# Fitting a minibinder to a RelE/ParE family toxin

The surface this binder covers combines exposed strand backbone, a patch of nonpolar side chains and helices rich in lysine and arginine. It belongs to a type II toxin-antitoxin system RelE/ParE family toxin from the Patescibacteria group. All structures and binding effects here are computed; none are measured.

Target sequence: MVYKFVLTKQAATDLRSLEKETVKRILKKLIWFEKQSEPLHYAKRLREPAAGDVRFRIGDYRAIALINHKQKRIEIVQIGHRREIYL

Starting binder, 65 residues: QSEARELYREIRRAFRYNEGDWISVPVLLEFLDEDGDEDIDDDAFDFVLNLIMDIFDERERRRRE

Modelled complex:
């Protein structure tokens, strides 16, 4: 099963507010998840109501994602520090 | 004509290969980290992200028309 990780507009906006070294680290970790045989094994499922379907942990940061099963995409909709993500 | 114009063209091409308002994570990293672990300068970093945001806004506007 191959899922492609992508960033939405909101996630790109979130990255713009971070330092470039932090952004690079987050993107490299997302690519690491993408390369795993089961990327969703590393995600925590979110209960409704929530900003997305799952949450990935990247150090002190969290990436909230929607899962597009039809197109085999994991769409990152929000990225933020764990203190700023209320889940 | 310029390096900035070529970068602009490459970023727009990257968006042309997808159907939604999103960008591939590996593709974004390639623009931000051109030779692996070498740091991009702050101006290039801001330029890439701002350009991506402009493209998102352009696509959003077209959908509303």
């Amino acid at each position: 099963m191959v899922y492609k990780f992508v960033l939405t507009k909101q996630a790109a906006t979130d990255l713009r507010s971070l330092e470039k070294e932090t952004v690079k680290r987050i993107l490299k970790k997302l690519i690491w998840f993408e390369k795993q045989s089961e990327p969703l094994h590393y995600a925590k499922r979110l209960r409704e109501p929530a900003a997305g379907d799952v949450r990935f942990r990247i150090g002190d940061y969290r990436a909230i994602a929607l899962i597009n099963h039809k197109q085999k995409r994991i769409e990152i909709v929000q990225i933020g520090h764990r203190r700023e993500i209320y889940l | 004509q310029s390096e900035a114009r070529e970068l602009y063209r490459e970023i727009r091409r990257a968006f042309r290969y997808n159907e939604g308002d999103w960008i591939s994570v590996p593709v974004l990293l390639e623009f931000l980290d051109e030779d692996g672990d070498e740091d991009i300068d702050d101006d290039a970093f801001d330029f890439v992200l701002n350009l991506i945001m402009d493209i998102f806004d352009e696509r959003e506007r077209r959908r509303r028309e």

Each trial mutates the current lead, initially this starting binder, and is compared with it. Mutated residues always belong to the binder.

## I23→D, D37→E, D39→E and F56→M

Loop residue I23 packs against target L7 and hydrogen-bonds to its backbone. D37 grazes target K24, D39 salt-bridges it near target E21, and F56 rests on target T8 and K9. Is this variant expected to keep, gain or lose binding?

It is likely to lose binding, and no reliable pose emerges. Placing a charge against nonpolar L7 is one possible cause.

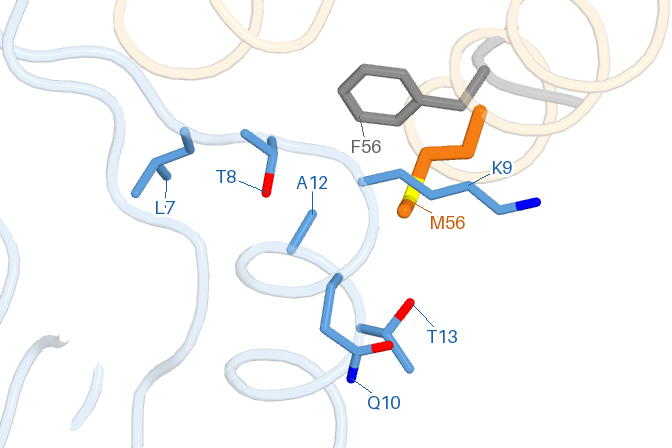
F56→M, overlaid on the earlier pose, sits near target T8 and K9, with the old side chain gray, the new one orange and target residues blue. In every panel, a dashed line is a polar contact in that particular model; only those that persist from model to model count as bonds in the text.

## I23→V and V25→W

I23 lies against target L7. V25, in helix 2, bonds to target F5's backbone and nestles among F5, V6, L7, L27, L30 and I31. Would this variant bind better or worse?

Much worse, by prediction, with its placement uncertain. Tryptophan may be too bulky for this enclosed spot.

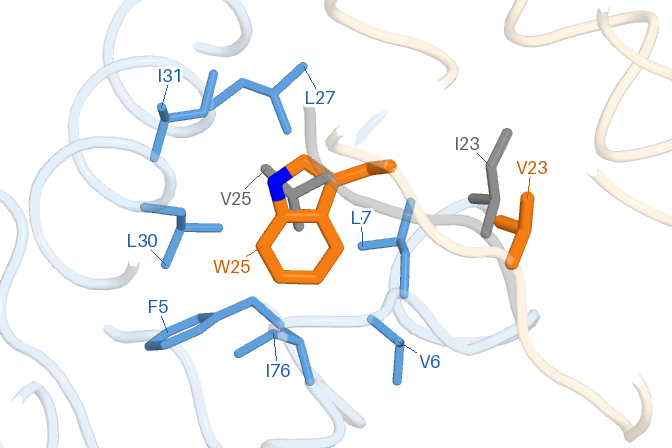
V25→W and I23→V appear with target F5, L7, L27 and I31.

## D21→N, L28→K and D37→N

D21 skims target L7, T8 and K9, L28 leans on target L27, and D37 brushes target K24. Are these mutations good or bad for binding?

Very bad, in a prediction that finds no convincing pose. Lysine probably suits the nonpolar patch poorly, though the mutations cannot be separated.

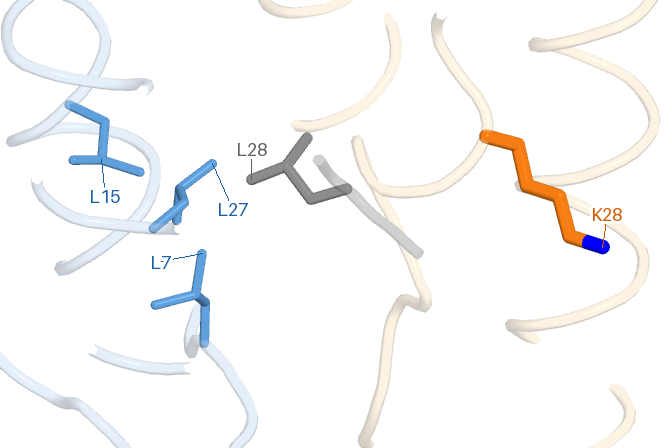
L28→K is overlaid on the earlier pose near target L7, L15 and L27.

## S24→D, D42→Y, F45→A and F56→R

S24 lightly touches target F5 and V6. In helix 3, D42 salt-bridges target K20, F45 covers target K20 and V23, and F56 meets target T8 and K9. Do these mutations strengthen or weaken the complex?

They are predicted to weaken it greatly, leaving the arrangement unresolved. Losing both phenyl rings and putting arginine near K9 could each contribute.

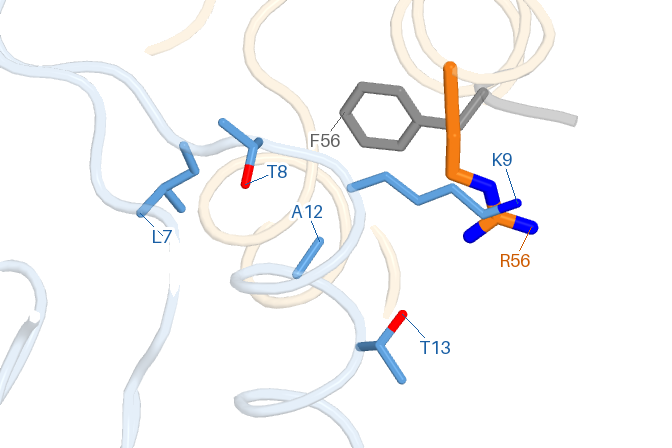
F56→R is superposed on the earlier pose beside target T8 and K9.

## L32→Q, N50→D and D57→A

L32 grazes target V23 and L27, N50 hydrogen-bonds to target R16, and D57 salt-bridges target K9. What is the expected outcome?

Binding is probably much diminished, and no dependable pose appears. Alanine cannot pair with K9, and glutamine might disturb nonpolar packing around position 32.

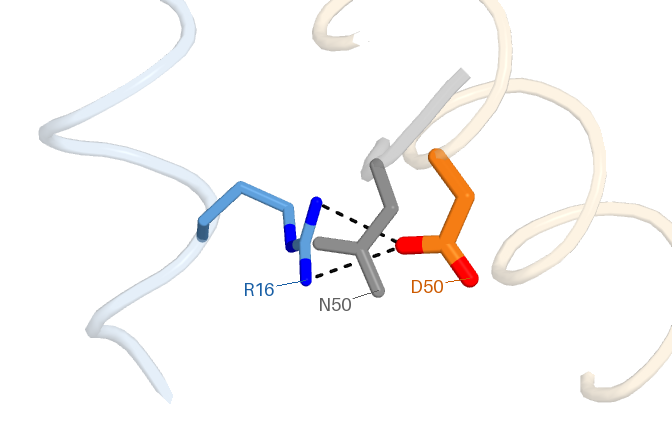
N50→D is shown with target R16.

## D37→E and M53→Y

D37 only brushes target K24, while M53, in helix 3, lies across target K9, A12, T13 and R16. Is this variant worse at binding than the current lead?

Yes, it is predicted to be far worse, without a trustworthy pose. A rigid tyrosine ring may not fit so close to the target helix.

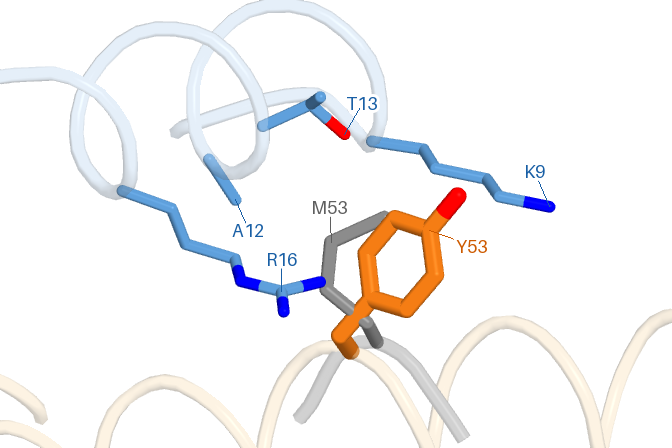
M53→Y appears with target K9, A12, T13 and R16.

## D33→E and F45→E

Loop residue D33 salt-bridges target K24 and K28, and F45 packs against target K20 and V23. Should this variant keep, gain or lose binding?

It is expected to lose binding, and its position is unclear. D33→E preserves charge, so the likelier cause is glutamate replacing a nonpolar cover for V23.

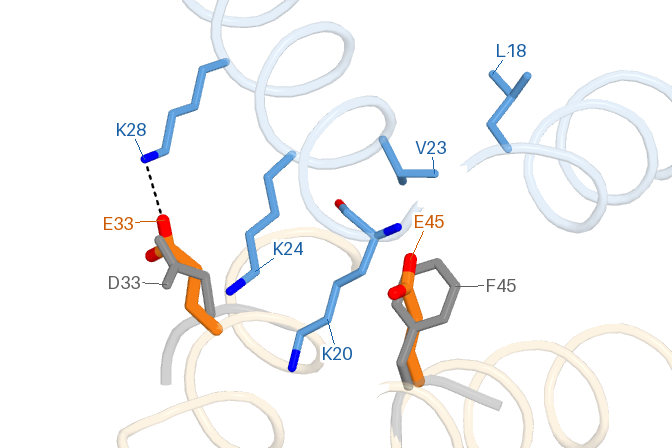
F45→E and D33→E appear with target K20, V23, K24 and K28.

## M53→L

M53 spans target K9, A12, T13 and R16. Would leucine bind better or worse here?

Better; predicted binding improves, and this becomes the current lead. L53 keeps A12, T13 and R16 but leaves K9. A compact, less flexible nonpolar side chain seems to suit the small residues beneath it.

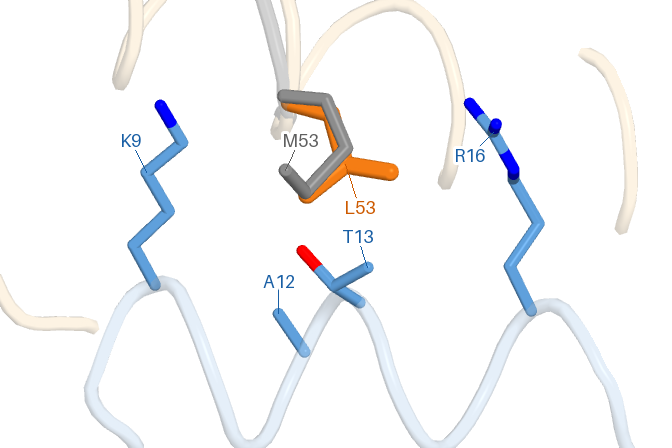
M53→L is shown with target K9, A12, T13 and R16.

## D33→E and D46→T

In the current lead, neither D33 nor helix 3's D46 touches the target consistently. Is this pair good or bad for binding?

Good, the prediction says, and both carry forward. E33 packs against target K24 and salt-bridges K28, while T46 has no lasting partner. Glutamate's longer reach may help, though its effect is not isolated.

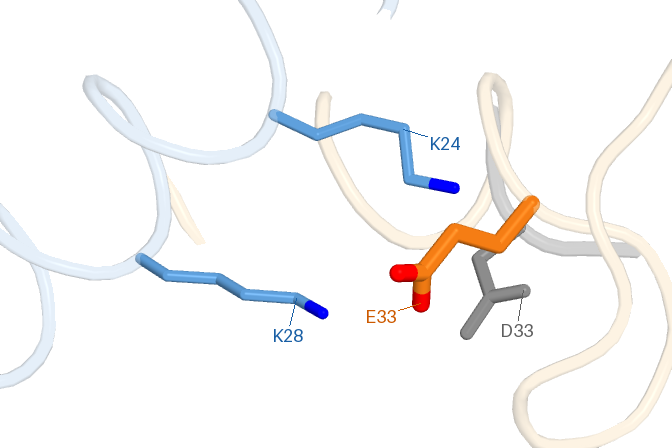
D33→E is drawn with target K24 and K28.

## V25→A

V25 fills the patch around target F5, L7 and L30 and bonds to F5's backbone. Does alanine strengthen or weaken the complex?

It is predicted to do neither, so the current lead stays. A25 gives up the packing but retains the hydrogen bond, suggesting that the backbone matters more here than filling the space.

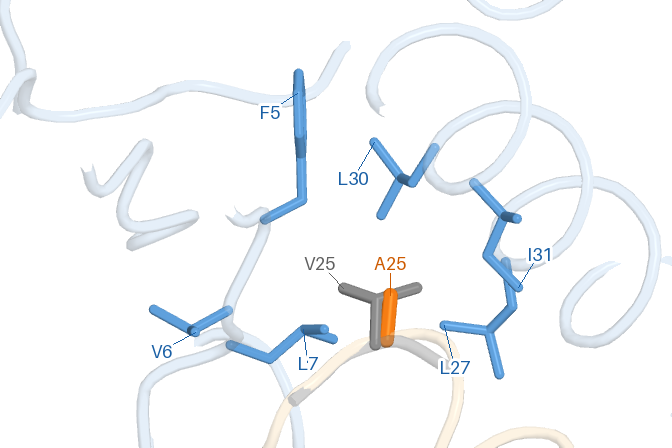
V25→A appears among target F5, L7, L27, L30 and I31.

## I23→K and D39→E

I23 bonds to target L7's backbone, and D39 salt-bridges target K24 near the like-charged E21. What outcome is expected?

Binding is probably sharply diminished, with no settled pose. Both unfavorable trials containing D39→E also put a charge at position 23, so either change could be responsible.

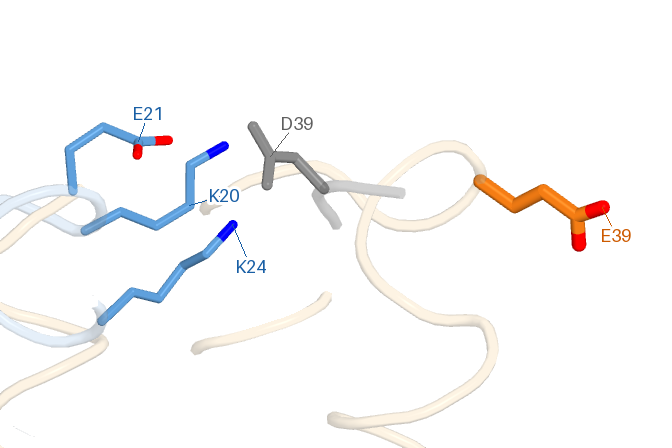
D39→E is overlaid on the earlier pose near target K20, E21 and K24.

## D41→E and F45→A

Loop residue D41 skims target K20, and F45 covers target K20 and V23. Does this variant bind worse than the current lead?

Yes, worse in the prediction. E41 gains a backbone hydrogen bond with K20, but A45 reaches only K20. Binder L28 also loses target L7, and binder D39 leaves target K24 and E21. Uncovering V23 plausibly loosens the fit.

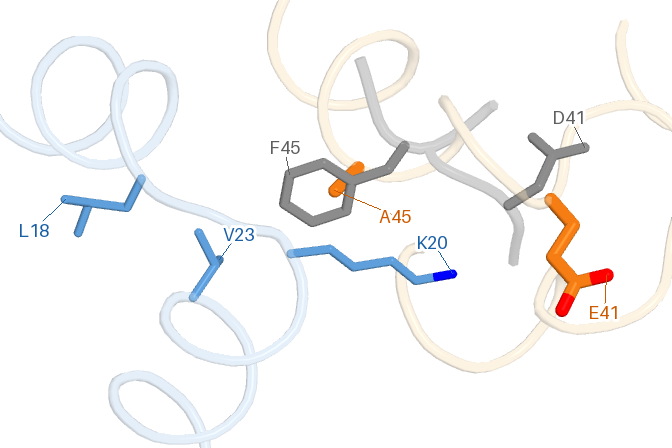
F45→A and D41→E appear with target L18, K20 and V23.

## V25→A, P26→R, L49→M and N50→D

V25 occupies the nonpolar patch, and P26 touches target I31. L49 packs against target R16, to which N50 hydrogen-bonds. Is this variant expected to keep, gain or lose binding?

It is likely to gain binding, and all four carry forward. A25 keeps its backbone bond and touches target F5 and L30. R26 retains I31 and salt-bridges target E34, despite nearby K35. M49 adds target L15, D50 salt-bridges R16, and binder I23 regains packing on target L7.

The new charge pairs may explain the gain, since V25→A alone made little difference. N50→D's earlier setback may therefore reflect its companion mutations.

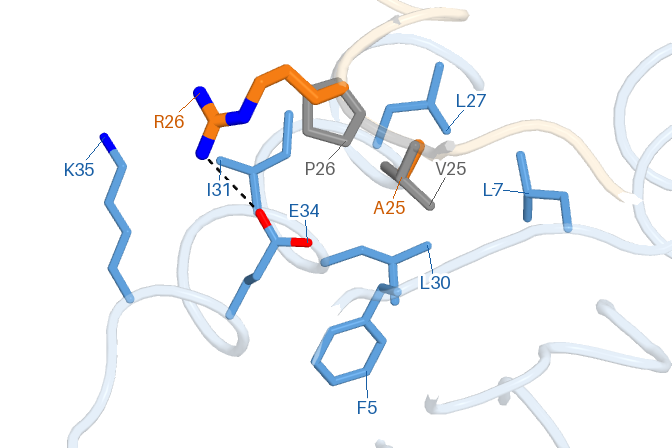
V25→A and P26→R appear with target F5, L30, I31, E34 and K35.

## E38→D

Loop residue E38 has no consistent target partner. Would aspartate bind better or worse?

Neither; predicted binding is about the same, and the current lead stays. D38 also lacks a partner, so shortening it probably matters little.

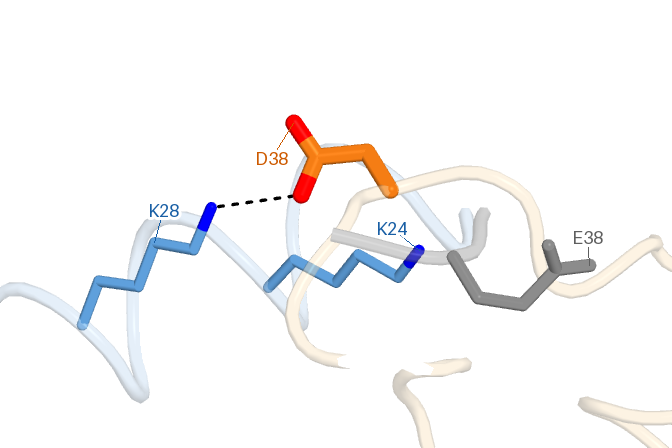
E38→D is shown near target K24 and K28, with the old binder overlaid on the new pose.

## W22→A, S24→A and D37→L

In the loops, W22 rests on target V6 and R73, S24 grazes target F5 and V6, and D37 has no regular partner. Are these mutations good or bad for binding?

They are predicted to be very bad, and no credible pose results. Removing tryptophan's broad ring from the target strands is the likeliest explanation.

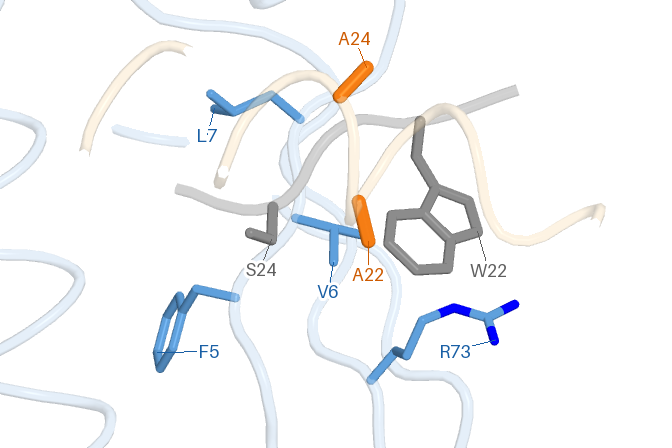
W22→A and S24→A are superposed on the earlier pose near target F5, V6, L7 and R73.

## D21→R and D42→Q

D21 skims target L7, T8 and K9, and D42 salt-bridges target K20. Does this pair strengthen or weaken the complex?

It strengthens the modelled complex, and both are kept. R21 remains peripheral, while Q42 only brushes target E19 and K20. With a salt bridge lost, the contacts do not explain the gain.

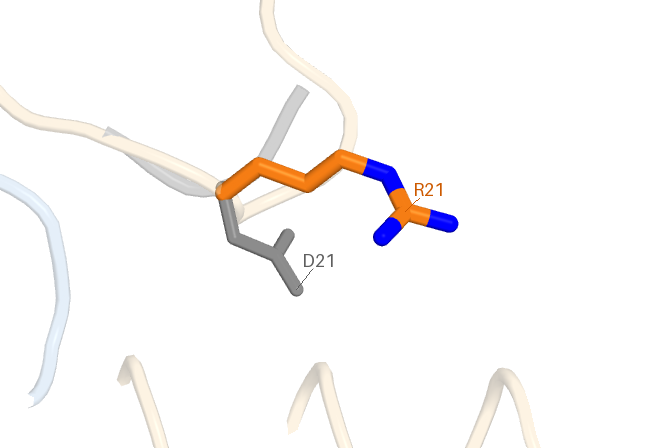
D21→R is shown with no target residue close enough to draw.

## R5→E, F15→I and E38→D

R5 and F15, in helix 1, and loop residue E38 all lack stable target contacts. What is the expected outcome?

Binding is probably improved, and all three are kept. The new residues also lack such contacts, but binder W22 now reaches target L7, T8 and E75. Since E38→D alone changed little, the helix 1 mutations may act indirectly.

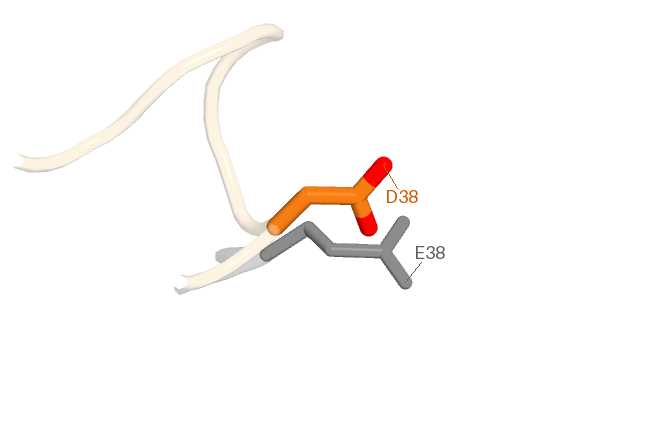
E38→D is drawn with no target residue nearby.

## The resulting design

This last variant is the best overall, with a confidently modelled interface and far better predicted binding than the start. It carries R5→E, F15→I, D21→R, V25→A, P26→R, D33→E, E38→D, D42→Q, D46→T, L49→M, N50→D and M53→L.

Final sequence: QSEAEELYREIRRAIRYNEGRWISARVLLEFLEEDGDDDIDQDAFTFVMDLILDIFDERERRRRE

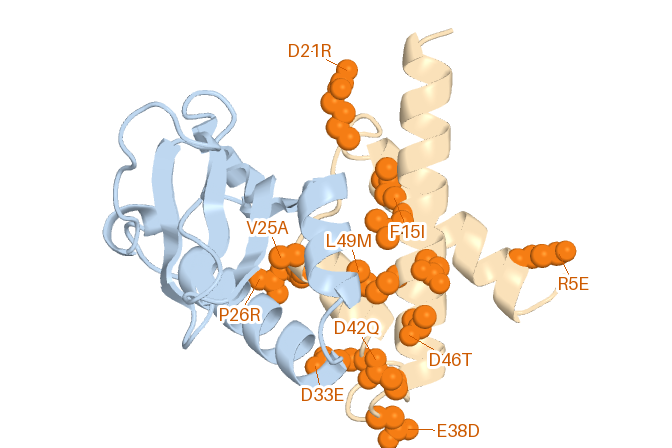
The final complex shows the target in pale blue, the binder in pale orange and the mutated side chains as orange spheres.

## What does this target want from a binder?

The predictions favor backbone hydrogen bonds from binder positions 23 and 25 to target L7 and F5, with a broad aromatic at 22, a nonpolar residue at 23 and a small one at 25. Binder L28 and L29 cover target L27, and F45 covers V23. Leucine suits position 53 over target A12 and T13, flanked by binder M49 and F56.

Around this core, the favored design places acids at 33 for target K28, at 50 for R16, and at 57 and 60 for K9, plus arginine at 26 for E34. The salt bridge from position 42 appears dispensable.

The predictions argue against bulky rings at 25 or 53, charges at 23, 28, 45 or 56, and alanine at 22 or 45. These warnings come from combined mutations, so each remains an inference.